# Reshaping a minibinder against methionine–tRNA ligase

The starting design is a helical minibinder of 94 residues that lays its second and third helices against a bacterial methionine–tRNA ligase. The structures and outcomes described here are all predictions, with no affinity measurement behind them.

Target sequence: MSHHSNIIDFNDFTKVRMHAGTIITAIMNHKARKPAYVLEIDFGDLGIKTSSAQITEHYSPDDLIGCQIIAVMNFMPKNIAGITSEVLVLACVSKENGTILLHPSKQVPNGSPVL

Starting binder: SEDEEEIEELGELPLEVRRKVIKIGRKYVEKIKQGLVPKRLIKKVAESLRENVKYVLKKNGATEEQIKKALRVIAKLAKRLGVYNKALLNVLLN

A model of the two together, with the target as the first chain:
């Protein structure tokens, strides 16, 4: 086992279960203090999952529908403003561009794992 | 230009609001047409479309009659684009 901080093993990486999914619905959660969408995401055989995502600055719902994203699927579900958020949608964050979603560069089957 | 017939049909709403609503409708319809949404989930997607259109229109002071008309116009747009999905049309027209 490595004792160096910030260095992980490959087994540490594989503990994070990431999959591609397609956004099916995107609706503003008016109960949230910070603007957020409630997303329903189709992960194919892994099912439809709900996520609360603070991505309202640069994305409208019509931009999001049918788009593939990458999400972490093995966090404990979290209640956020009355919504059970089951997955964490991944994004790049910068001061210049805010929160920007990750996509597969080409379309893949829903539920495809990230390795 | 794009979708001028549908934009004009909404008549009484401000032009920028009409363009926004029709753009939302077109994007949803195109994504359904392209097969980006499983057929079994189209009713759910259509309900999301309806809720988002209602939100935009209510925020801009639209009446319930104007909202109902906008949904009918989006249904006409869907048909013009060749999308005759029953679940979509039922949600928009009822």
């Amino acid at each position: 086992m490595s004792h160096h901080s910030n260095i992980i093993d490959f087994n540490d990486f594989t503990k994070v279960r990431m999959h591609a999914g397609t956004i099916i619905t995107a609706i503003m959660n008016h109960k949230a203090r910070k603007p957020a969408y409630v997303l329903e995401i189709d992960f194919g055989d892994l099912g439809i999952k709900t996520s609360s995502a603070q991505i309202t600055e640069h994305y409208s719902p019509d931009d999001l529908i049918g788009c593939q994203i990458i999400a972490v699927m093995n966090f404990m579900p979290k209640n956020i403003a009355g919504i059970t958020s089951e997955v964490l949608v991944l994004a790049c964050v910068s001061k210049e561009n805010g929160t920007i979603l990750l996509h597969p560069s080409k379309q893949v089957p829903n539920g495809s794992p990230v390795l | 230009s794009e979708d001028e017939e549908e934009i004009e049909e909404l008549g009484e709403l401000p032009l920028e609001v009409r363009r926004k609503v029709i753009k939302i409708g077109r994007k949803y319809v195109e994504k359904i047409k392209q097969g980006l949404v499983p057929k079994r989930l189209i009713k759910k997607v259509a309900e999301s479309l309806r809720e988002n259109v209602k939100y935009v229109l209510k925020k801009n002071g639209a009446t319930e009659e104007q909202i109902k008309k906008a949904l009918r116009v989006i249904a006409k747009l869907a048909k013009r684009l060749g999308v005759y999905n029953k679940a979509l049309l039922n949600v928009l027209l009822n």

On binder helix 2, Ile24, Lys27, Tyr28 and Lys31 gather around the target's Asp62 and Asp63, in a short helix, and Ile65 just beyond. Helix 3 crosses the target's strands, covering target Ile24 with Leu41 and Val45 and reaching to target His30. Each step alters the parent sequence, meaning the best design so far.

## 1. Aspartate in place of Lys44

Lys44, on binder helix 3, forms a salt bridge with target Glu40. Aspartate here brings a large predicted loss and is discarded. The binder can no longer be placed reliably, probably because an attraction has become a repulsion between acids.

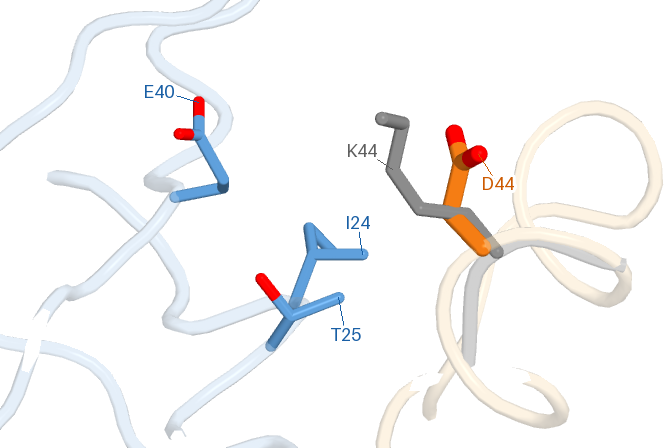
Aspartate (orange) in place of Lys44 (gray), with target Ile24, Thr25 and Glu40 in blue. Each close-up shows one of several predicted models, with close polar atoms joined by dashes; the text counts only contacts that most of the models share.

## 2. Glutamate in place of Tyr55

Farther along helix 3, Tyr55 rests against His30 in a target loop. The glutamate variant ranks better and becomes the parent sequence. Glu55 hydrogen-bonds to the histidine, which suggests that a polar partner suits this ring better than aromatic packing does.

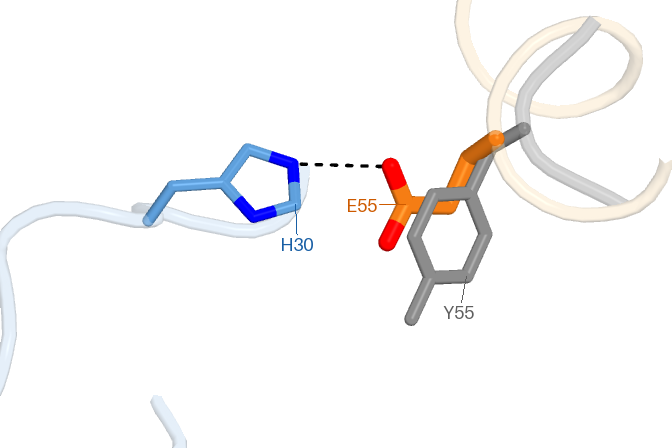
Glutamate in place of Tyr55, with target His30.

## 3. Arginine in place of Ile24

The binder's own Ile24, on helix 2, touches target Asp62. Arginine is predicted to destabilize the complex severely, so isoleucine stays. No dependable binding mode emerges. Despite the nearby acid, the position may need a compact hydrophobic side chain to seat the helix.

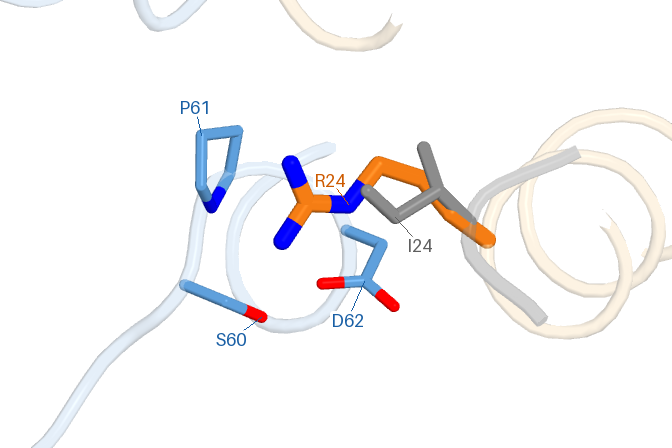
Arginine in place of binder Ile24, with target Ser60, Pro61 and Asp62.

## 4. Phenylalanine in place of Ser48

In the parent sequence, Ser48 of helix 3 lies against target Thr25 and hydrogen-bonds to the backbone of target Ala26. Phenylalanine ranks far worse and is dropped. The binder's placement becomes uncertain, plausibly because the ring crowds the strand and cannot supply the hydrogen bond.

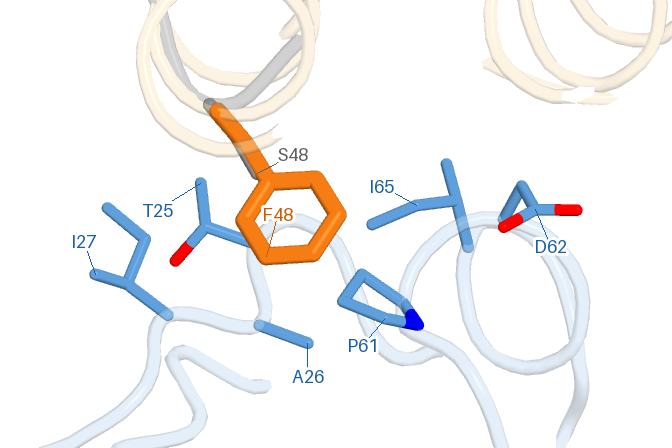
Phenylalanine in place of Ser48, laid onto the parent's pose, with target Thr25, Ala26 and Ile27.

## 5. Histidine in place of Ser48

The same serine, beside target Thr25 and Ala26, now gives way to a polar ring. This variant is expected to be a much weaker binder, and serine remains. The model settles on no clear arrangement, so hydrogen-bonding capacity apparently does not offset a ring's bulk.

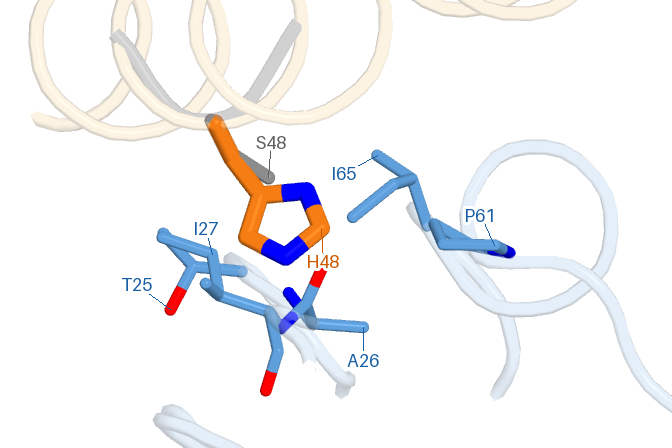
Histidine in place of Ser48, laid onto the parent's pose, with target Thr25, Ala26 and Ile27.

## 6. Arginine in place of Asn52

Asn52, a turn along helix 3, hydrogen-bonds to the backbone of target Ala26 and leans on target Pro61. Arginine is far inferior by the score and is rejected. The complex has no trustworthy geometry; arginine is probably too long to meet a backbone so close.

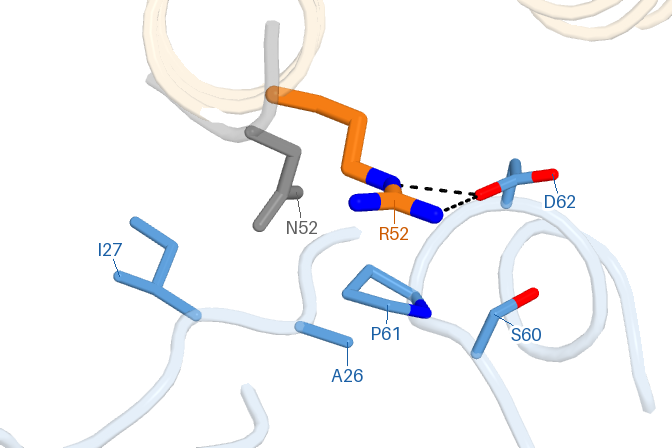
Arginine in place of Asn52, with target Ala26, Pro61 and Asp62.

## 7. Methionine in place of Asn52

This step exchanges the same amide, with its contacts to target Ala26 and Pro61, for a flexible nonpolar chain. The predicted loss is large, and asparagine stays. Again the binder finds no convincing position. Both substitutions point to a need for a short polar group here.

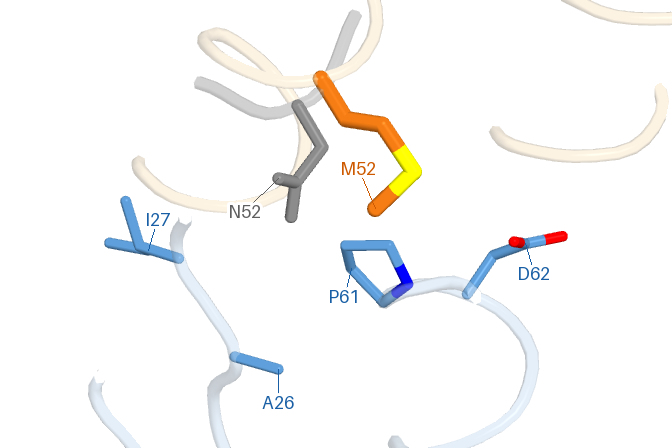
Methionine in place of Asn52, with target Ala26, Ile27, Pro61 and Asp62.

## 8. Glutamine in place of Tyr28

Tyr28 of helix 2 lies across target Asp62 and Ile65. With glutamine the design ranks far worse, leaving the parent sequence unchanged. Its docking is unresolved, perhaps because glutamine cannot replace the ring's broad packing surface.

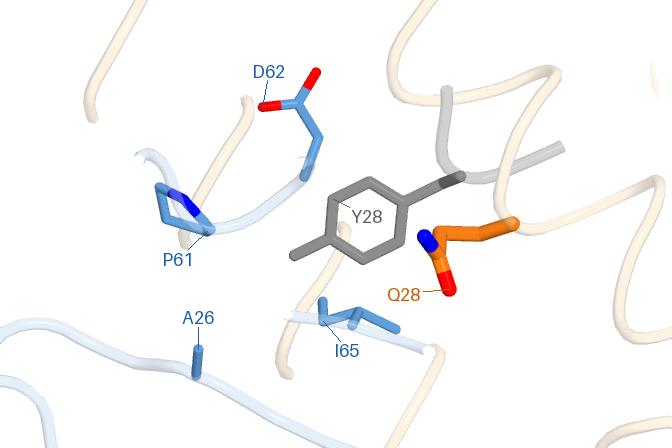
Glutamine in place of Tyr28, with target Ala26, Pro61, Asp62 and Ile65.

## 9. Valine in place of Lys27

The neighbouring binder residue, Lys27, makes salt bridges with target Asp62 and Asp63. Valine is predicted to destabilize the complex greatly and is not kept. No reliable interface remains, most likely because a short nonpolar side chain cannot pair with those acids.

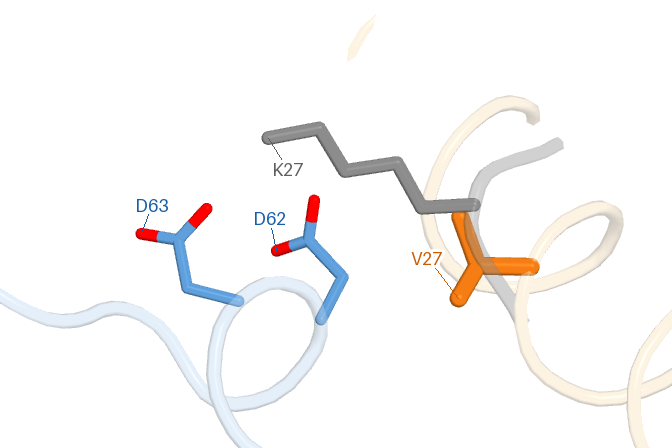
Valine in place of Lys27, with target Asp62 and Asp63.

## 10. Serine in place of Ala78

Ala78 sits on binder helix 4 and has no consistent contact with the target. Serine gives a predicted gain and is carried forward. It makes no lasting contact either, so the interface does not explain the result.

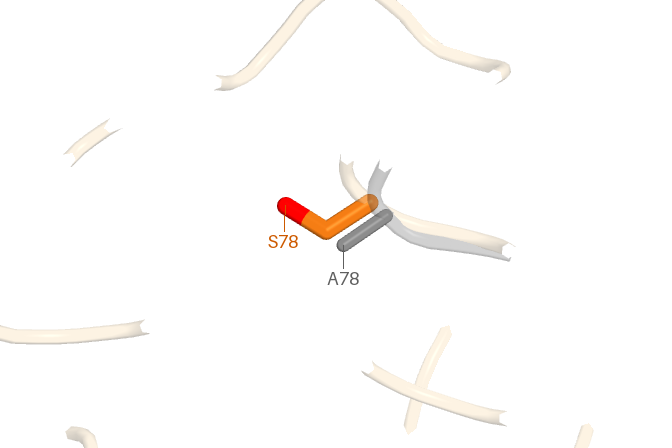
Serine in place of Ala78, with no target residue near enough to draw.

## 11. Phenylalanine in place of Val37

Val37, in the loop between binder helices 2 and 3, touches target Ile24. Phenylalanine is superior by the score and joins the parent sequence. The ring keeps that contact and extends to target Ile65 and Gly66. Wider coverage of this nonpolar patch seems to outweigh the loss of a salt bridge between binder Arg40 and target Asp42.

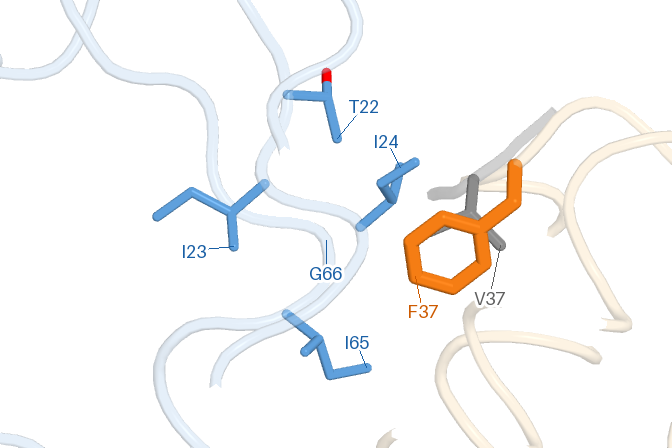
Phenylalanine in place of Val37, with target Ile24, Ile65 and Gly66.

## 12. Asparagine in place of Leu36

In the same binder loop, Leu36 rests on target Gly66. The asparagine variant is expected to be a weaker binder and is set aside. Asn36 has no persistent contact with the target, and presumably lacks the nonpolar surface that lets leucine settle over the glycine.

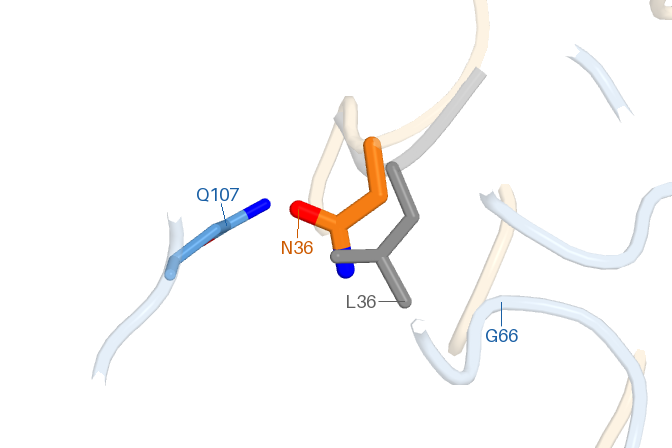
Asparagine in place of Leu36, with target Gly66 and Gln107.

## 13. Arginine in place of Lys23

Lys23 belongs to binder helix 2 but does not steadily engage the target. Arginine ranks about level, and the parent sequence keeps lysine. The new side chain also stays out of the interface, so an exchange that preserves charge probably has little to alter.

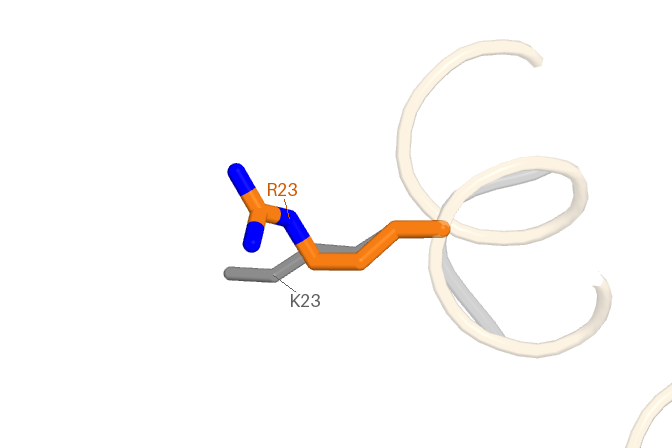
Arginine in place of Lys23, with no target residue near enough to draw.

## 14. Histidine in place of Ser48

The substitution of step 5 returns in a binder now carrying Phe37 and Ser78, with Ser48 still contacting target Thr25 and Ala26. It ranks worse, though by less than before, and is not adopted. This time the binder docks: His48 touches target Thr25, Ala26 and Ile27 and keeps the backbone hydrogen bond, while binder Lys44 gains packing against target Ile24 and Thr25. However, binder Asn52 loses its bond to target Ala26, Val45 leaves target Ile24, and Glu51 leaves target Ile27. The ring appears to fit at its neighbours' expense.

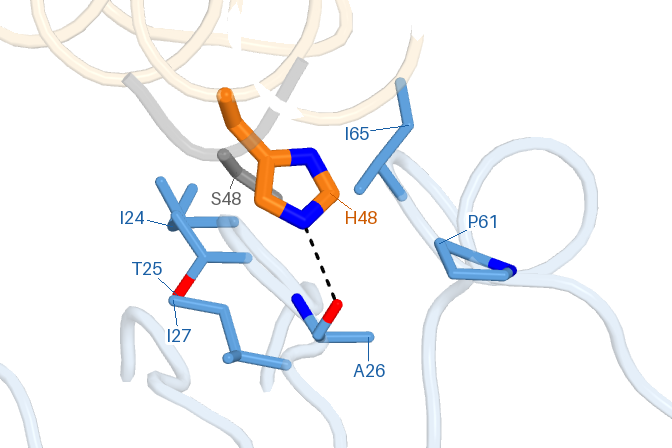
Histidine in place of Ser48, with target Ile24, Thr25, Ala26 and Ile27.

## 15. Arginine in place of Lys44

Binder Lys44 is still paired with target Glu40. Arginine leaves predicted binding essentially unchanged, so lysine is retained. Arg44 makes the same salt bridge, which together with step 1 suggests that positive charge matters more here than exact shape.

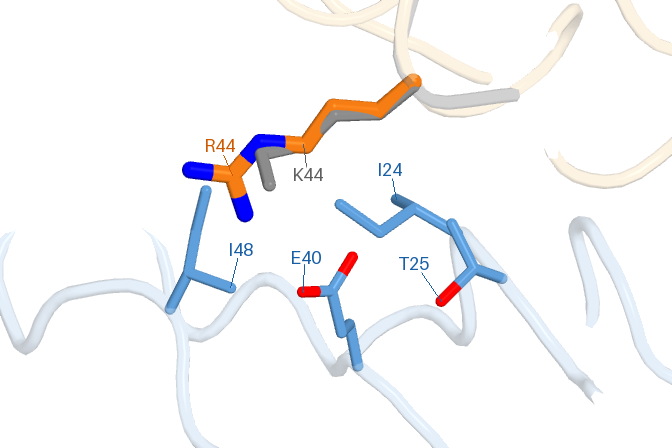
Arginine in place of Lys44, with target Ile24, Thr25, Glu40 and Ile48.

## 16. Asparagine in place of Ser48

Here an amide replaces the hydroxyl of binder Ser48, which contacts target Thr25 and the Ala26 backbone. The substitution is predicted to stabilize the complex and enters the parent sequence. Asn48 preserves both interactions, and binder Lys44 now also touches target Thr25. A slightly longer polar group may fill the gap more snugly without a ring's crowding.

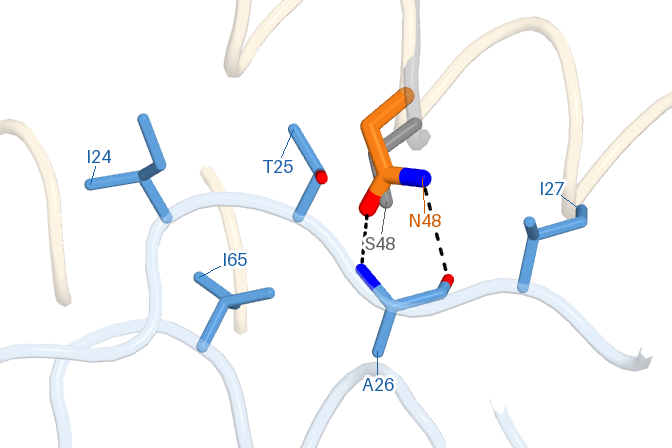
Asparagine in place of Ser48, with target Thr25, Ala26 and Ile27.

## 17. Threonine in place of Asn48

Binder Asn48 now lies on target Thr25 and bonds to the backbone of target Ala26. Threonine produces a large predicted loss, so asparagine stays. Thr48 touches target Thr25 and Ile65, but neither it nor binder Asn52 hydrogen-bonds to target Ala26. Branching close to the helix backbone may push the helix out of register with the strand.

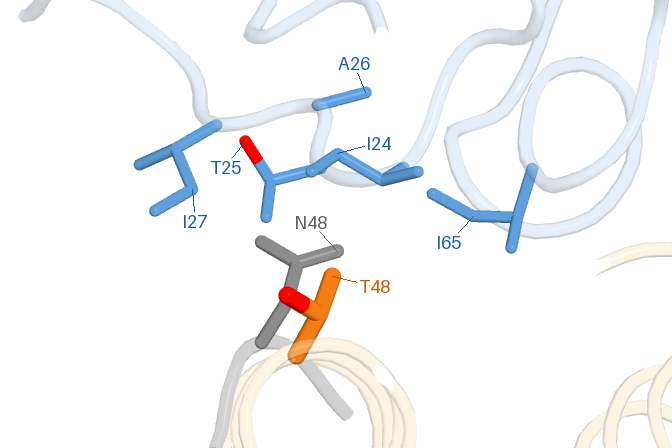
Threonine in place of Asn48, with target Thr25, Ala26 and Ile65.

## The final design and what the target wants

The best design is that of step 16, carrying Phe37, Asn48, Glu55 and Ser78. It is expected to be a much stronger binder than the starting design, and its interface is modelled with confidence.

Final binder: SEDEEEIEELGELPLEVRRKVIKIGRKYVEKIKQGLFPKRLIKKVAENLRENVKEVLKKNGATEEQIKKALRVIAKLSKRLGVYNKALLNVLLN

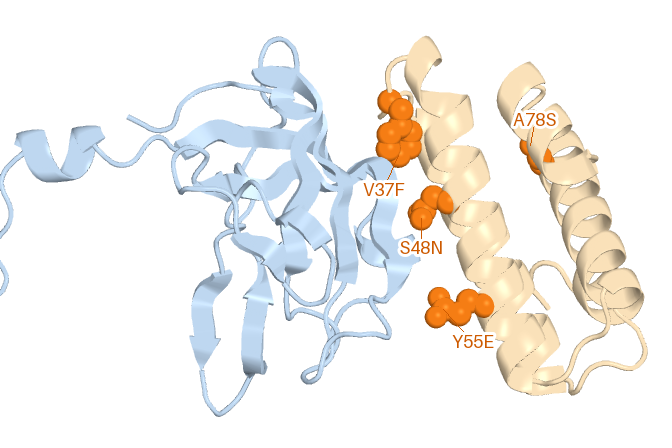
The final complex, with the target pale blue, the binder pale orange and the side chains that differ from the start as orange spheres.

Along binder helix 3, the predictions favor short polar side chains at positions 48 and 52 that hydrogen-bond to the backbone of target Ala26, with asparagine the best of those tried at both. They also favor lysine or arginine at 44 opposite target Glu40, and glutamate at 55 opposite target His30.

Around target Asp62, Asp63 and Ile65, the preferred binder offers hydrophobic Ile24, positive Lys27 and aromatic Tyr28. Its loop covers the patch of target Ile24, Ile65 and Gly66 with nonpolar Leu36 and Phe37. Binder Lys31, Leu41 and Val45 also form part of the modelled interface but are never varied, and Ser78 is favored for reasons the contacts do not reveal.

In the binder, the predictions argue against rings or threonine at 48, long side chains at 52, an acid at 44, removal of the charge at 27, and polar replacements for the packing residues at 24, 28 and 36. They favor added contact where it leaves the hydrogen bonds to the target's backbone intact.